Side-chain swaps in a nanobody against RsfS

The site on ribosomal silencing factor RsfS from Egibacter rhizosphaerae posed a problem of mixed chemistry. Aromatic and aliphatic side chains lay beside acidic ones, so a binder had to cover greasy surface without stranding charged groups away from water. All structures and outcomes here were predicted by computer, and none was checked in the laboratory.

Target sequence: MPARRVLDEAAAAAAAKQGQDLRALDLAELLGLTDYFLLLSATSERQLSTILDEVERRVREIGRRPDRREGTADSGWVVIDYGDVVVHAFLEEQRGFYALERLWADAPDVPLAVSASAR

Starting nanobody (VHH): QVQLVETGGGLVQPGGSLRLSCTASGFTYTINMMTWYRQAPGKQRELVAVILSVGDITNYTDSVRGRFTISRDNTKNMVYLQMNSLKPEDTAVYYCNVNGDDSWGQGTQVTVSS

Here is the predicted structure of the unmutated complex.
């Protein structure tokens, strides 16, 4: 299954559950094995859990399971690692979101079919 | 309590090497990211290097790329910064951080002078 397909399904899943600040970074030239980061945020632990469950459900429907999942919704930062795609999901105001963006500022954005936050 | 302890700083000549260590303890959350920052006198604190727990993915600010190497030991909650080919502009207090948290240690002074 192509990494782009996994990325697009994860982003669509997050958007369907009102995920905010959706942003995808192209890491293929910077990292040899990981092609994409998907960053997103949620306004509550419950929404974060709902987003993550939907991401895993839809990505499983295209035949992919995570290599690992780290963190918990109550910690404010959860990682779903598919190998070629890494999903970083944050509670709103988790400062790690901005540190990731700054440290990979030179990575190209990947256009997503779903719109970013409307707010 | 959350504690960060940086060690390994010192005085070196240009071209020299140092290895910094940081021990992190007292965190109640999963550590997904460890970073090194530095702050020179009169300057803003700047990001130097990052290592993510997933896949040991790393990145560096341009001024240190190829000279510095970040690594970690998850079994001990330790992060390291190997600094080679040191330059005077690397002179700063170096700090580690976890997950972008507000907690900071005292840092370790690195001085590179000709």
């Amino acid at each position: 299954m192509p990494a782009r397909r996994v990325l697009d399904e994860a982003a669509a899943a997050a958007a369907a559950k009102q995920g905010q600040d959706l942003r995808a970074l192209d890491l293929a030239e910077l990292l040899g094995l990981t092609d994409y980061f998907l960053l997103l945020s949620a306004t509550s632990e419950r929404q974060l859990s709902t987003i993550l469950d939907e991401v895993e459900r839809r990505v499983r429907e295209i035949g992919r399971r995570p290599d690992r999942r780290e963190g918990t919704a109550d910690s404010g930062w959860v990682v779903i690692d598919y190998g070629d795609v890494v999903v970083h999901a944050f509670l709103e105001e988790q400062r790690g979101f901005y540190a990731l963006e700054r440290l990979w500022a030179d990575a190209p954005d990947v256009p997503l079919a779903v719109s970013a936050s409307a707010r | 309590q959350v504690q960060l302890v940086e060690t390994g700083g010192g005085l070196v000549q240009p071209g020299g090497s140092l290895r910094l260590s940081c021990t992190a303890s007292g965190f109640t959350y999963t550590i997904n990211m460890m970073t090194w920052y530095r702050q020179a006198p009169g300057k803003q604190r700047e990001l130097v290097a990052v290592i993510l727990s997933v896949g040991d993915i790393t990145n560096y600010t341009d001024s240190v790329r190829g000279r510095f190497t970040i690594s970690r030991d998850n079994t001990k909650n330790m992060v390291y910064l190997q600094m080679n080919s040191l330059k005077p502009e690397d002179t700063a207090v170096y700090y580690c951080n976890v997950n972008g948290d507000d907690s900071w240690g005292q840092g370790t002074q690195v001085t590179v002078s000709s």

Numbering ran sequentially along each chain, not by an antibody scheme. Each variant was built on and compared with the reference, meaning the best design up to that point.

The first variant was N32→W/G100→W. In CDR1, N32 had rested against target W77 and hydrogen-bonded to its backbone, while G100 in CDR3 only grazed target R95. The variant ranked far lower and could not be placed reliably. Two indole rings may have been too much bulk, though neither was tried alone.

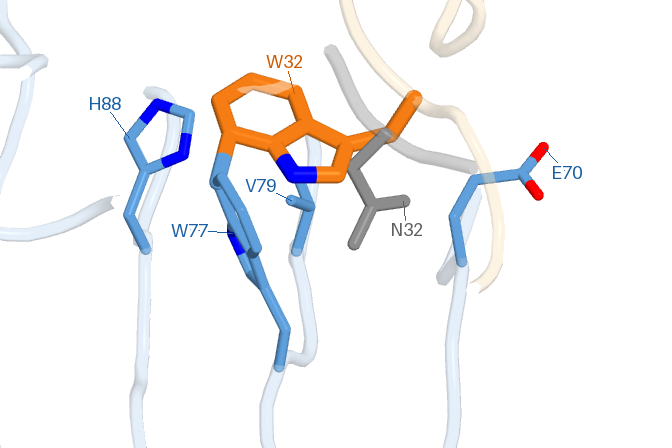
N32→W beside target E70, W77, V79 and H88, with the old side chain gray, the new one orange and target residues blue. Here and below, any dashes link polar atoms that lie close in one sampled model; the text follows the consensus of the predictions, so the two can differ.

V50→H replaced a CDR2 valine that lay against target L103 and W104. Predicted binding was much worse, and no dependable pose emerged. A larger, polar imidazole probably fitted poorly against these hydrophobic residues.

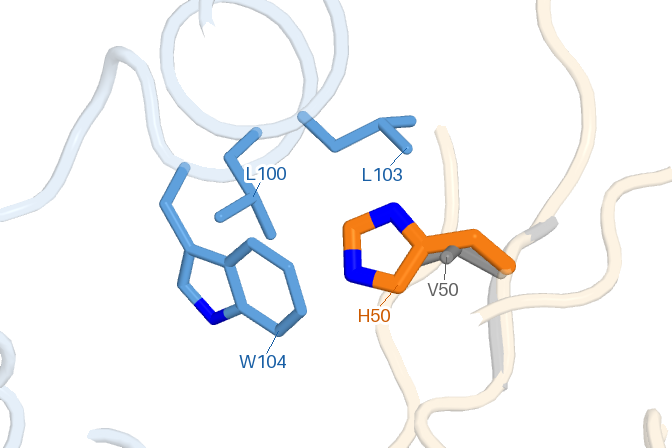
V50→H laid onto the reference pose, with target L100, L103 and W104.

T30→V exchanged a hydroxyl for a methyl where CDR1 touched target loop residue G71. The ranking hardly moved, and the swap was not kept. Valine made the same contact, suggesting that the hydroxyl had contributed little.

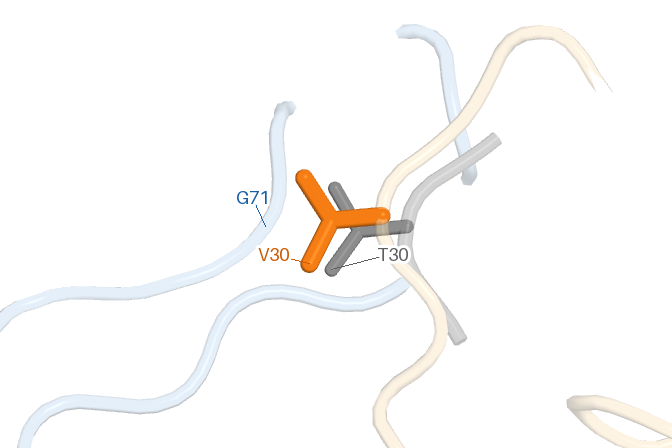
T30→V next to target G71.

V50→S/N99→Y altered both the valine on target L103 and W104 and a CDR3 asparagine that leaned on target W77. It underperformed badly in silico, leaving its placement uncertain. Lost nonpolar contact at position 50, added bulk at 99, or both could have been responsible.

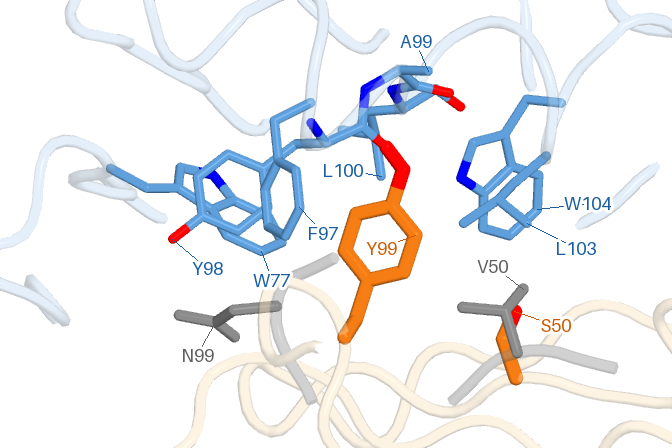
V50→S/N99→Y among target W77, F97, Y98, L103 and W104.

N99→D turned the amide beside target W77 into a carboxylate of nearly the same shape. The variant ranked lower, with no trustworthy pose. The likely cost was that of holding a negative charge against an aromatic surface.

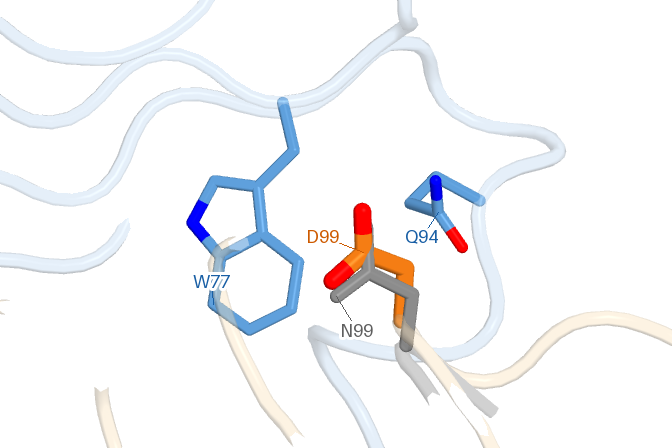
N99→D near target W77 and Q94.

V50→I added one carbon to the side chain touching target L103 and W104. It was predicted to bind worse, and its position on the target was unresolved. Since isoleucine is also hydrophobic, the result suggested that there was little spare room.

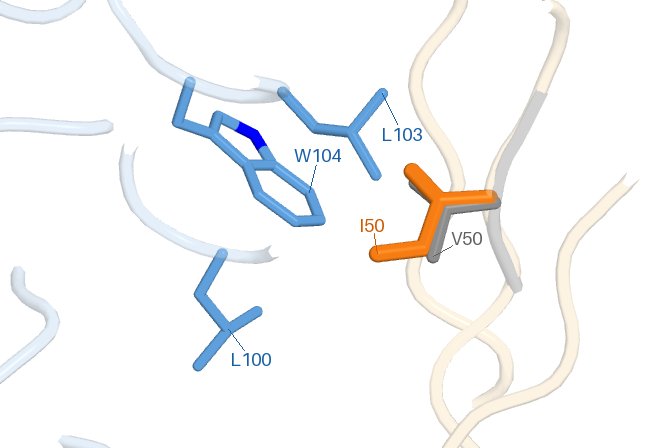
V50→I overlaid on the reference pose, beside target L100, L103 and W104.

In M33→G/V54→F, the CDR1 methionine had contacted target W77 and A99, and the CDR2 valine had sat among target R68, V79, D81 and V86. The modelled interface deteriorated sharply, and no credible arrangement was found. Glycine may have left a gap and phenylalanine may have crowded the target strands, but their effects could not be separated.

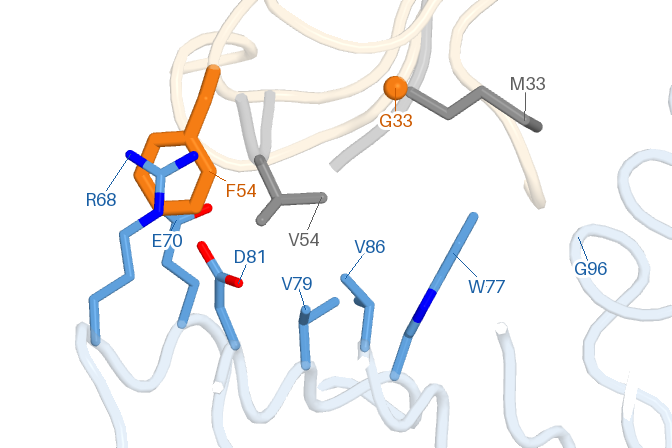
M33→G/V54→F superimposed on the reference pose, with target R68, W77, V79, D81 and V86.

G55→R put a long, basic side chain on a CDR2 position that had only brushed target R68. This variant ranked far higher and replaced the starting design as the reference. R55 formed a salt bridge with target D81. Arginine apparently had the reach and charge to pair with an acidic strand residue that glycine could not engage.

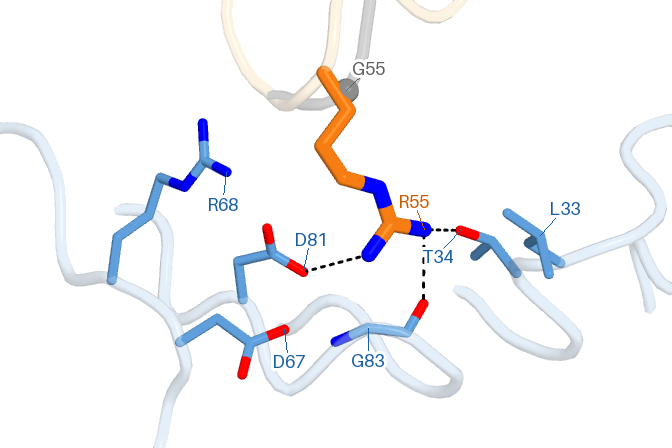
G55→R with target D67, R68, D81 and G83.

S53→L/D102→G changed a CDR2 serine hydrogen-bonded to target E70 and a CDR3 aspartate paired with target R95. Predicted binding was about the same, so the reference stood. Neither new residue held a consistent target contact. The two polar links may have been worth little more than the interactions with water that they displaced.

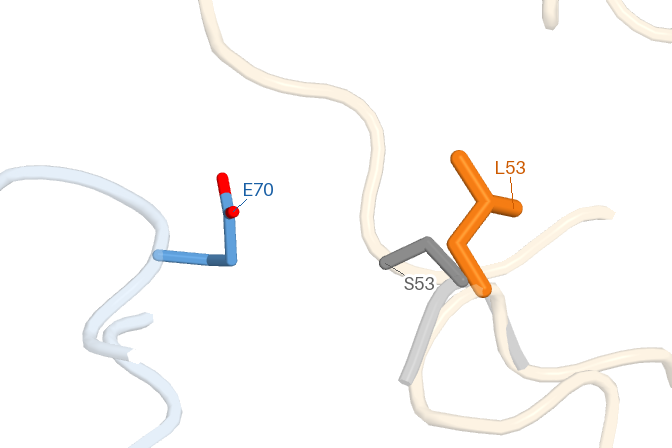
S53→L beside target E70.

V50→A/R55→F shortened the valine on target L103 and W104 and replaced the arginine bridging to target D81. The pair underperformed in silico. A50 reached only target L103, F55 lay against target D81 and G83 with no charge to offer, and binder M33 lost target A99. Both the missing salt bridge and the thinner packing plausibly contributed.

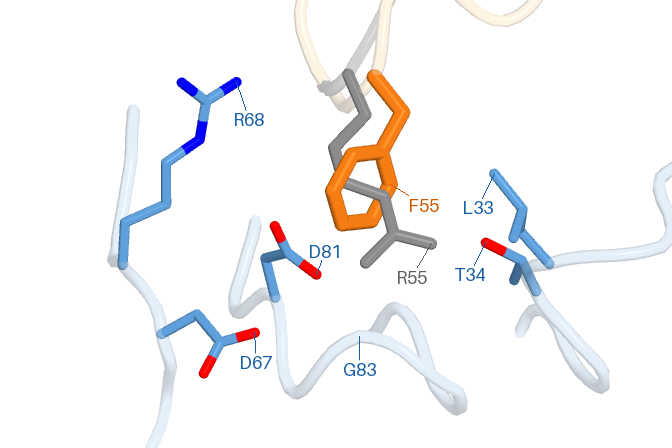
R55→F near target D67, R68, D81 and G83.

L52→A/I57→T trimmed two CDR2 side chains. L52 had nestled against target F37, L100 and W104, and I57 against target L31, F37 and W104. The variant was predicted to bind far worse. A52 made no lasting contact and T57 lost target F37, while binder M33 and framework residue L47 parted from target A99 and R102, respectively. Together, the smaller residues probably left this hydrophobic patch poorly covered.

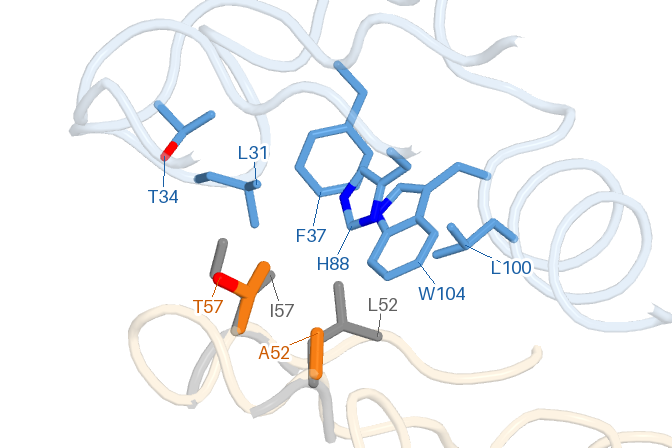
L52→A/I57→T against target L31, F37, L100 and W104.

V54→R introduced a second arginine next to binder R55, where valine had touched target V79, D81 and V86. It ranked much lower. R54 made salt bridges with target D35 and D81 and a hydrogen bond to the backbone of target G83, but the pose shifted. R55 lost its bridge to target D81, I57 left target F37, and T30 left target G71. The new charge pairs seemingly could not repay that disruption.

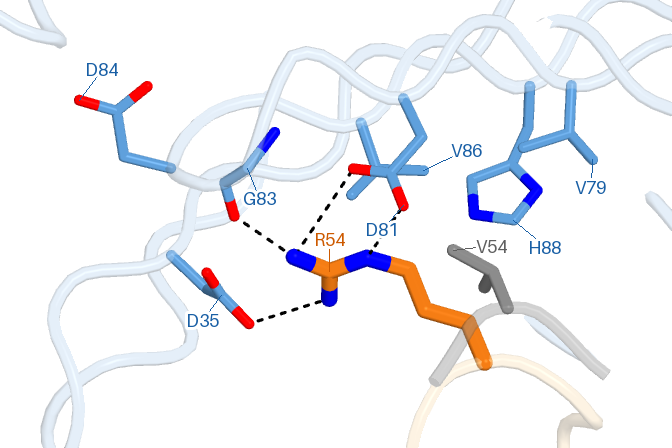
V54→R among target D35, V79, D81, G83 and V86.

N59→H changed a CDR2 residue that hydrogen-bonded to the backbone of target L103 and touched target W104. The variant performed on a par with the reference in silico and was set aside. Histidine preserved both interactions, which probably explained the tie. Elsewhere, binder M33 traded target A99 for L103, L47 lost target R102, and binder D62 no longer sat near the like charge of target D106.

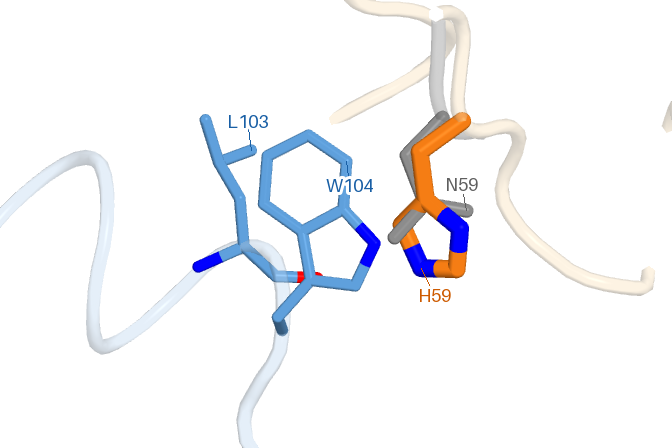
N59→H beside target L103 and W104.

N59→K/N99→F replaced that same asparagine at target L103 and W104, along with the one against target W77. The ranking stayed roughly level, and neither swap was retained. K59 kept the backbone hydrogen bond and added a salt bridge with target D106, while F99 spread over target W77, R95, G96 and A99. Losses may have offset these gains, since binder M33, L47 and V50 came away from target A99, R102 and W104, respectively.

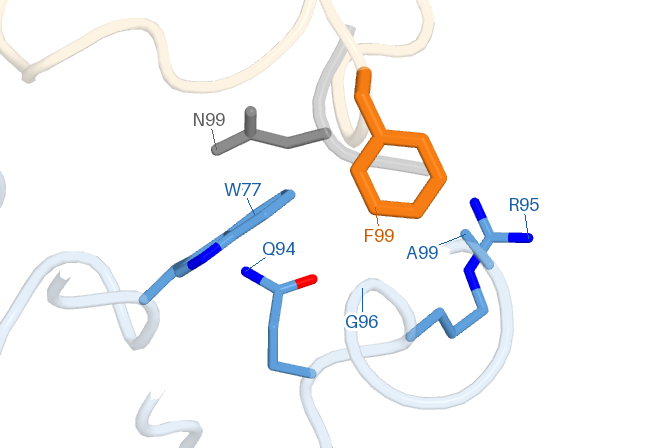
N99→F with target W77, R95, G96 and A99.

R55→Y/N99→V exchanged the arginine paired with target D81 and the asparagine resting on target W77. The modelled interface deteriorated greatly, leaving no reliable pose to inspect. Removal of the positive charge was a plausible cause, as in the F55 variant, although V99 may have shared the blame.

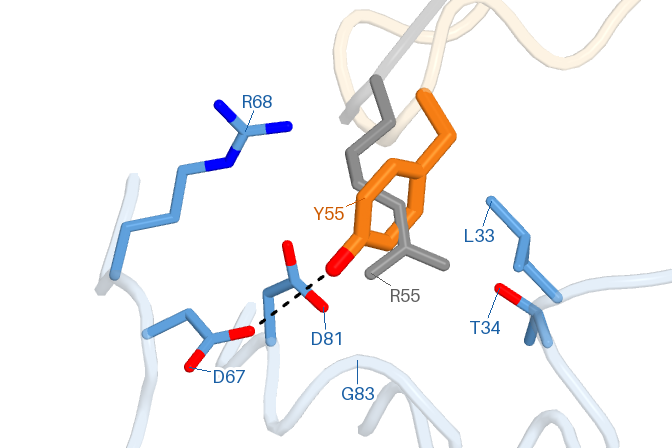
R55→Y near target D67, R68, D81 and G83.

Y29→G removed a CDR1 ring that had lain against target S75. Predicted binding was essentially unchanged, and the reference kept its tyrosine. Glycine had no persistent contact, so the ring's interaction was probably peripheral.

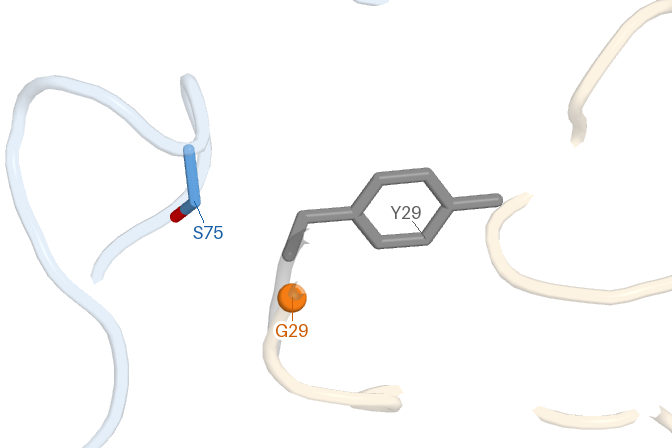
Y29→G next to target S75.

N32→L/N59→H swapped two asparagines that hydrogen-bonded to the target backbone, at W77 and L103 respectively. The variant outperformed the reference in silico and took its place. L32 gave up its hydrogen bond but fitted against target E70, W77 and V79. H59 kept its bond, while binder M33, L47 and V50 lost target A99, R102 and W104, respectively. Because N59→H alone had been neutral, the gain probably came from leucine's broader packing on the target strands, perhaps in concert with the histidine.

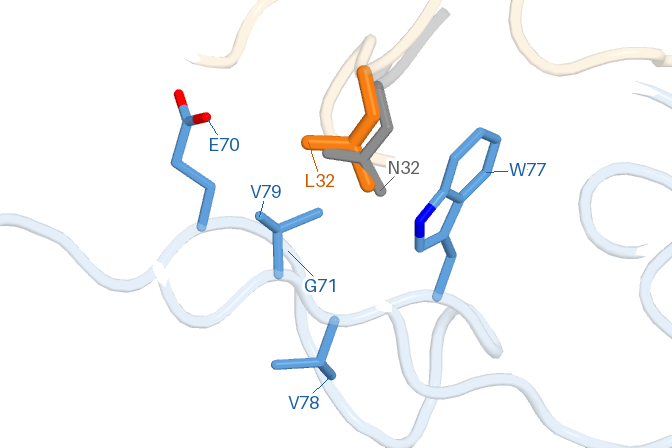
N32→L against target E70, W77 and V79.

S53→T/G100→K altered the serine hydrogen-bonded to target E70 and the glycine that skimmed target R95. It ranked higher and became the reference. T53 scarcely reached target E70, whereas K100 lay along target F97 and Y98 and hydrogen-bonded to the F97 backbone. Binder N99 left target W77 and made a backbone hydrogen bond to target Y98. M33 also gained target Y98, I57 gained target T34, and L47 lost target L103. Lysine's long hydrocarbon stem and polar tip may have suited this aromatic stretch of helix, but neither swap was isolated.

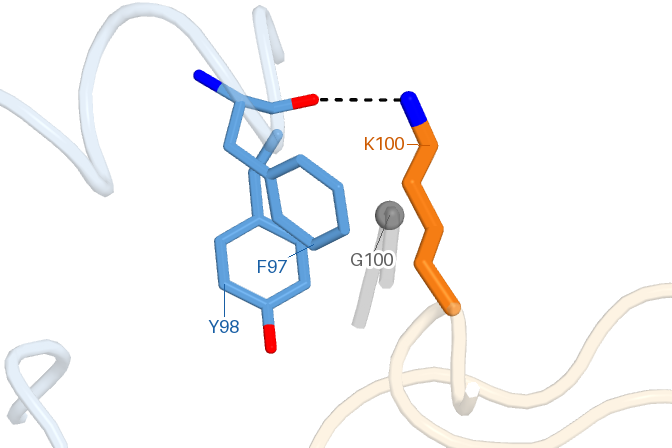
G100→K alongside target F97 and Y98.

The best design overall carried N32→L/S53→T/G55→R/N59→H/G100→K. It ranked far above the start and had a confidently predicted interface, in which R55 bridged to both D67 and D81 of the target.

Final sequence: QVQLVETGGGLVQPGGSLRLSCTASGFTYTILMMTWYRQAPGKQRELVAVILTVRDITHYTDSVRGRFTISRDNTKNMVYLQMNSLKPEDTAVYYCNVNKDDSWGQGTQVTVSS

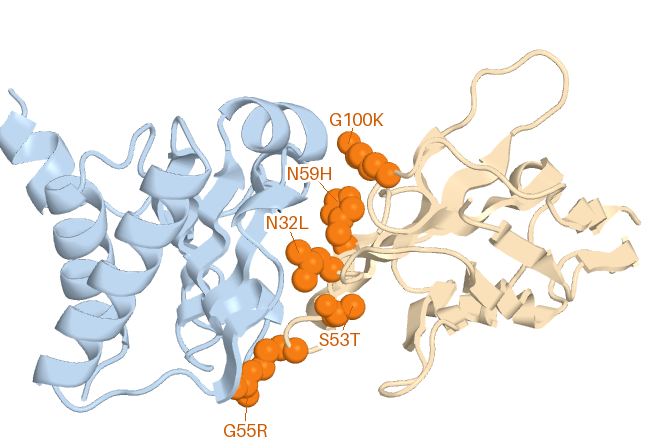
The whole final complex, with the target pale blue, the binder pale orange and side chains that differ from the start as orange spheres.

The predictions favored a binder with a closely fitted hydrophobic core in CDR2. Large aliphatic residues at 52 and 57 covered target F37 and W104, while compact valines at 50 and 54 met target L103 and the strand surface around target V79 and V86. The clearest single gain was arginine at 55, facing target D81. Around that core, the preferred design had leucine at 32 and methionine at 33 on target W77, a hydrogen-bond donor at 59 for the target L103 backbone, and lysine at 100, introduced with T53, on target F97 and Y98. Binder positions 29, 30, 53 and 102 tolerated the swaps tried.

The predictions argued against enlarging binder V50, putting arginine at 54 or placing an acid at 99. With less certainty, because the swaps came in pairs, they also disfavored shrinking 52 and 57, replacing R55 with an aromatic residue, combining glycine at 33 with phenylalanine at 54, and putting tryptophans at 32 and 100. Added charge appeared to pay only where it left the surrounding packing largely in place.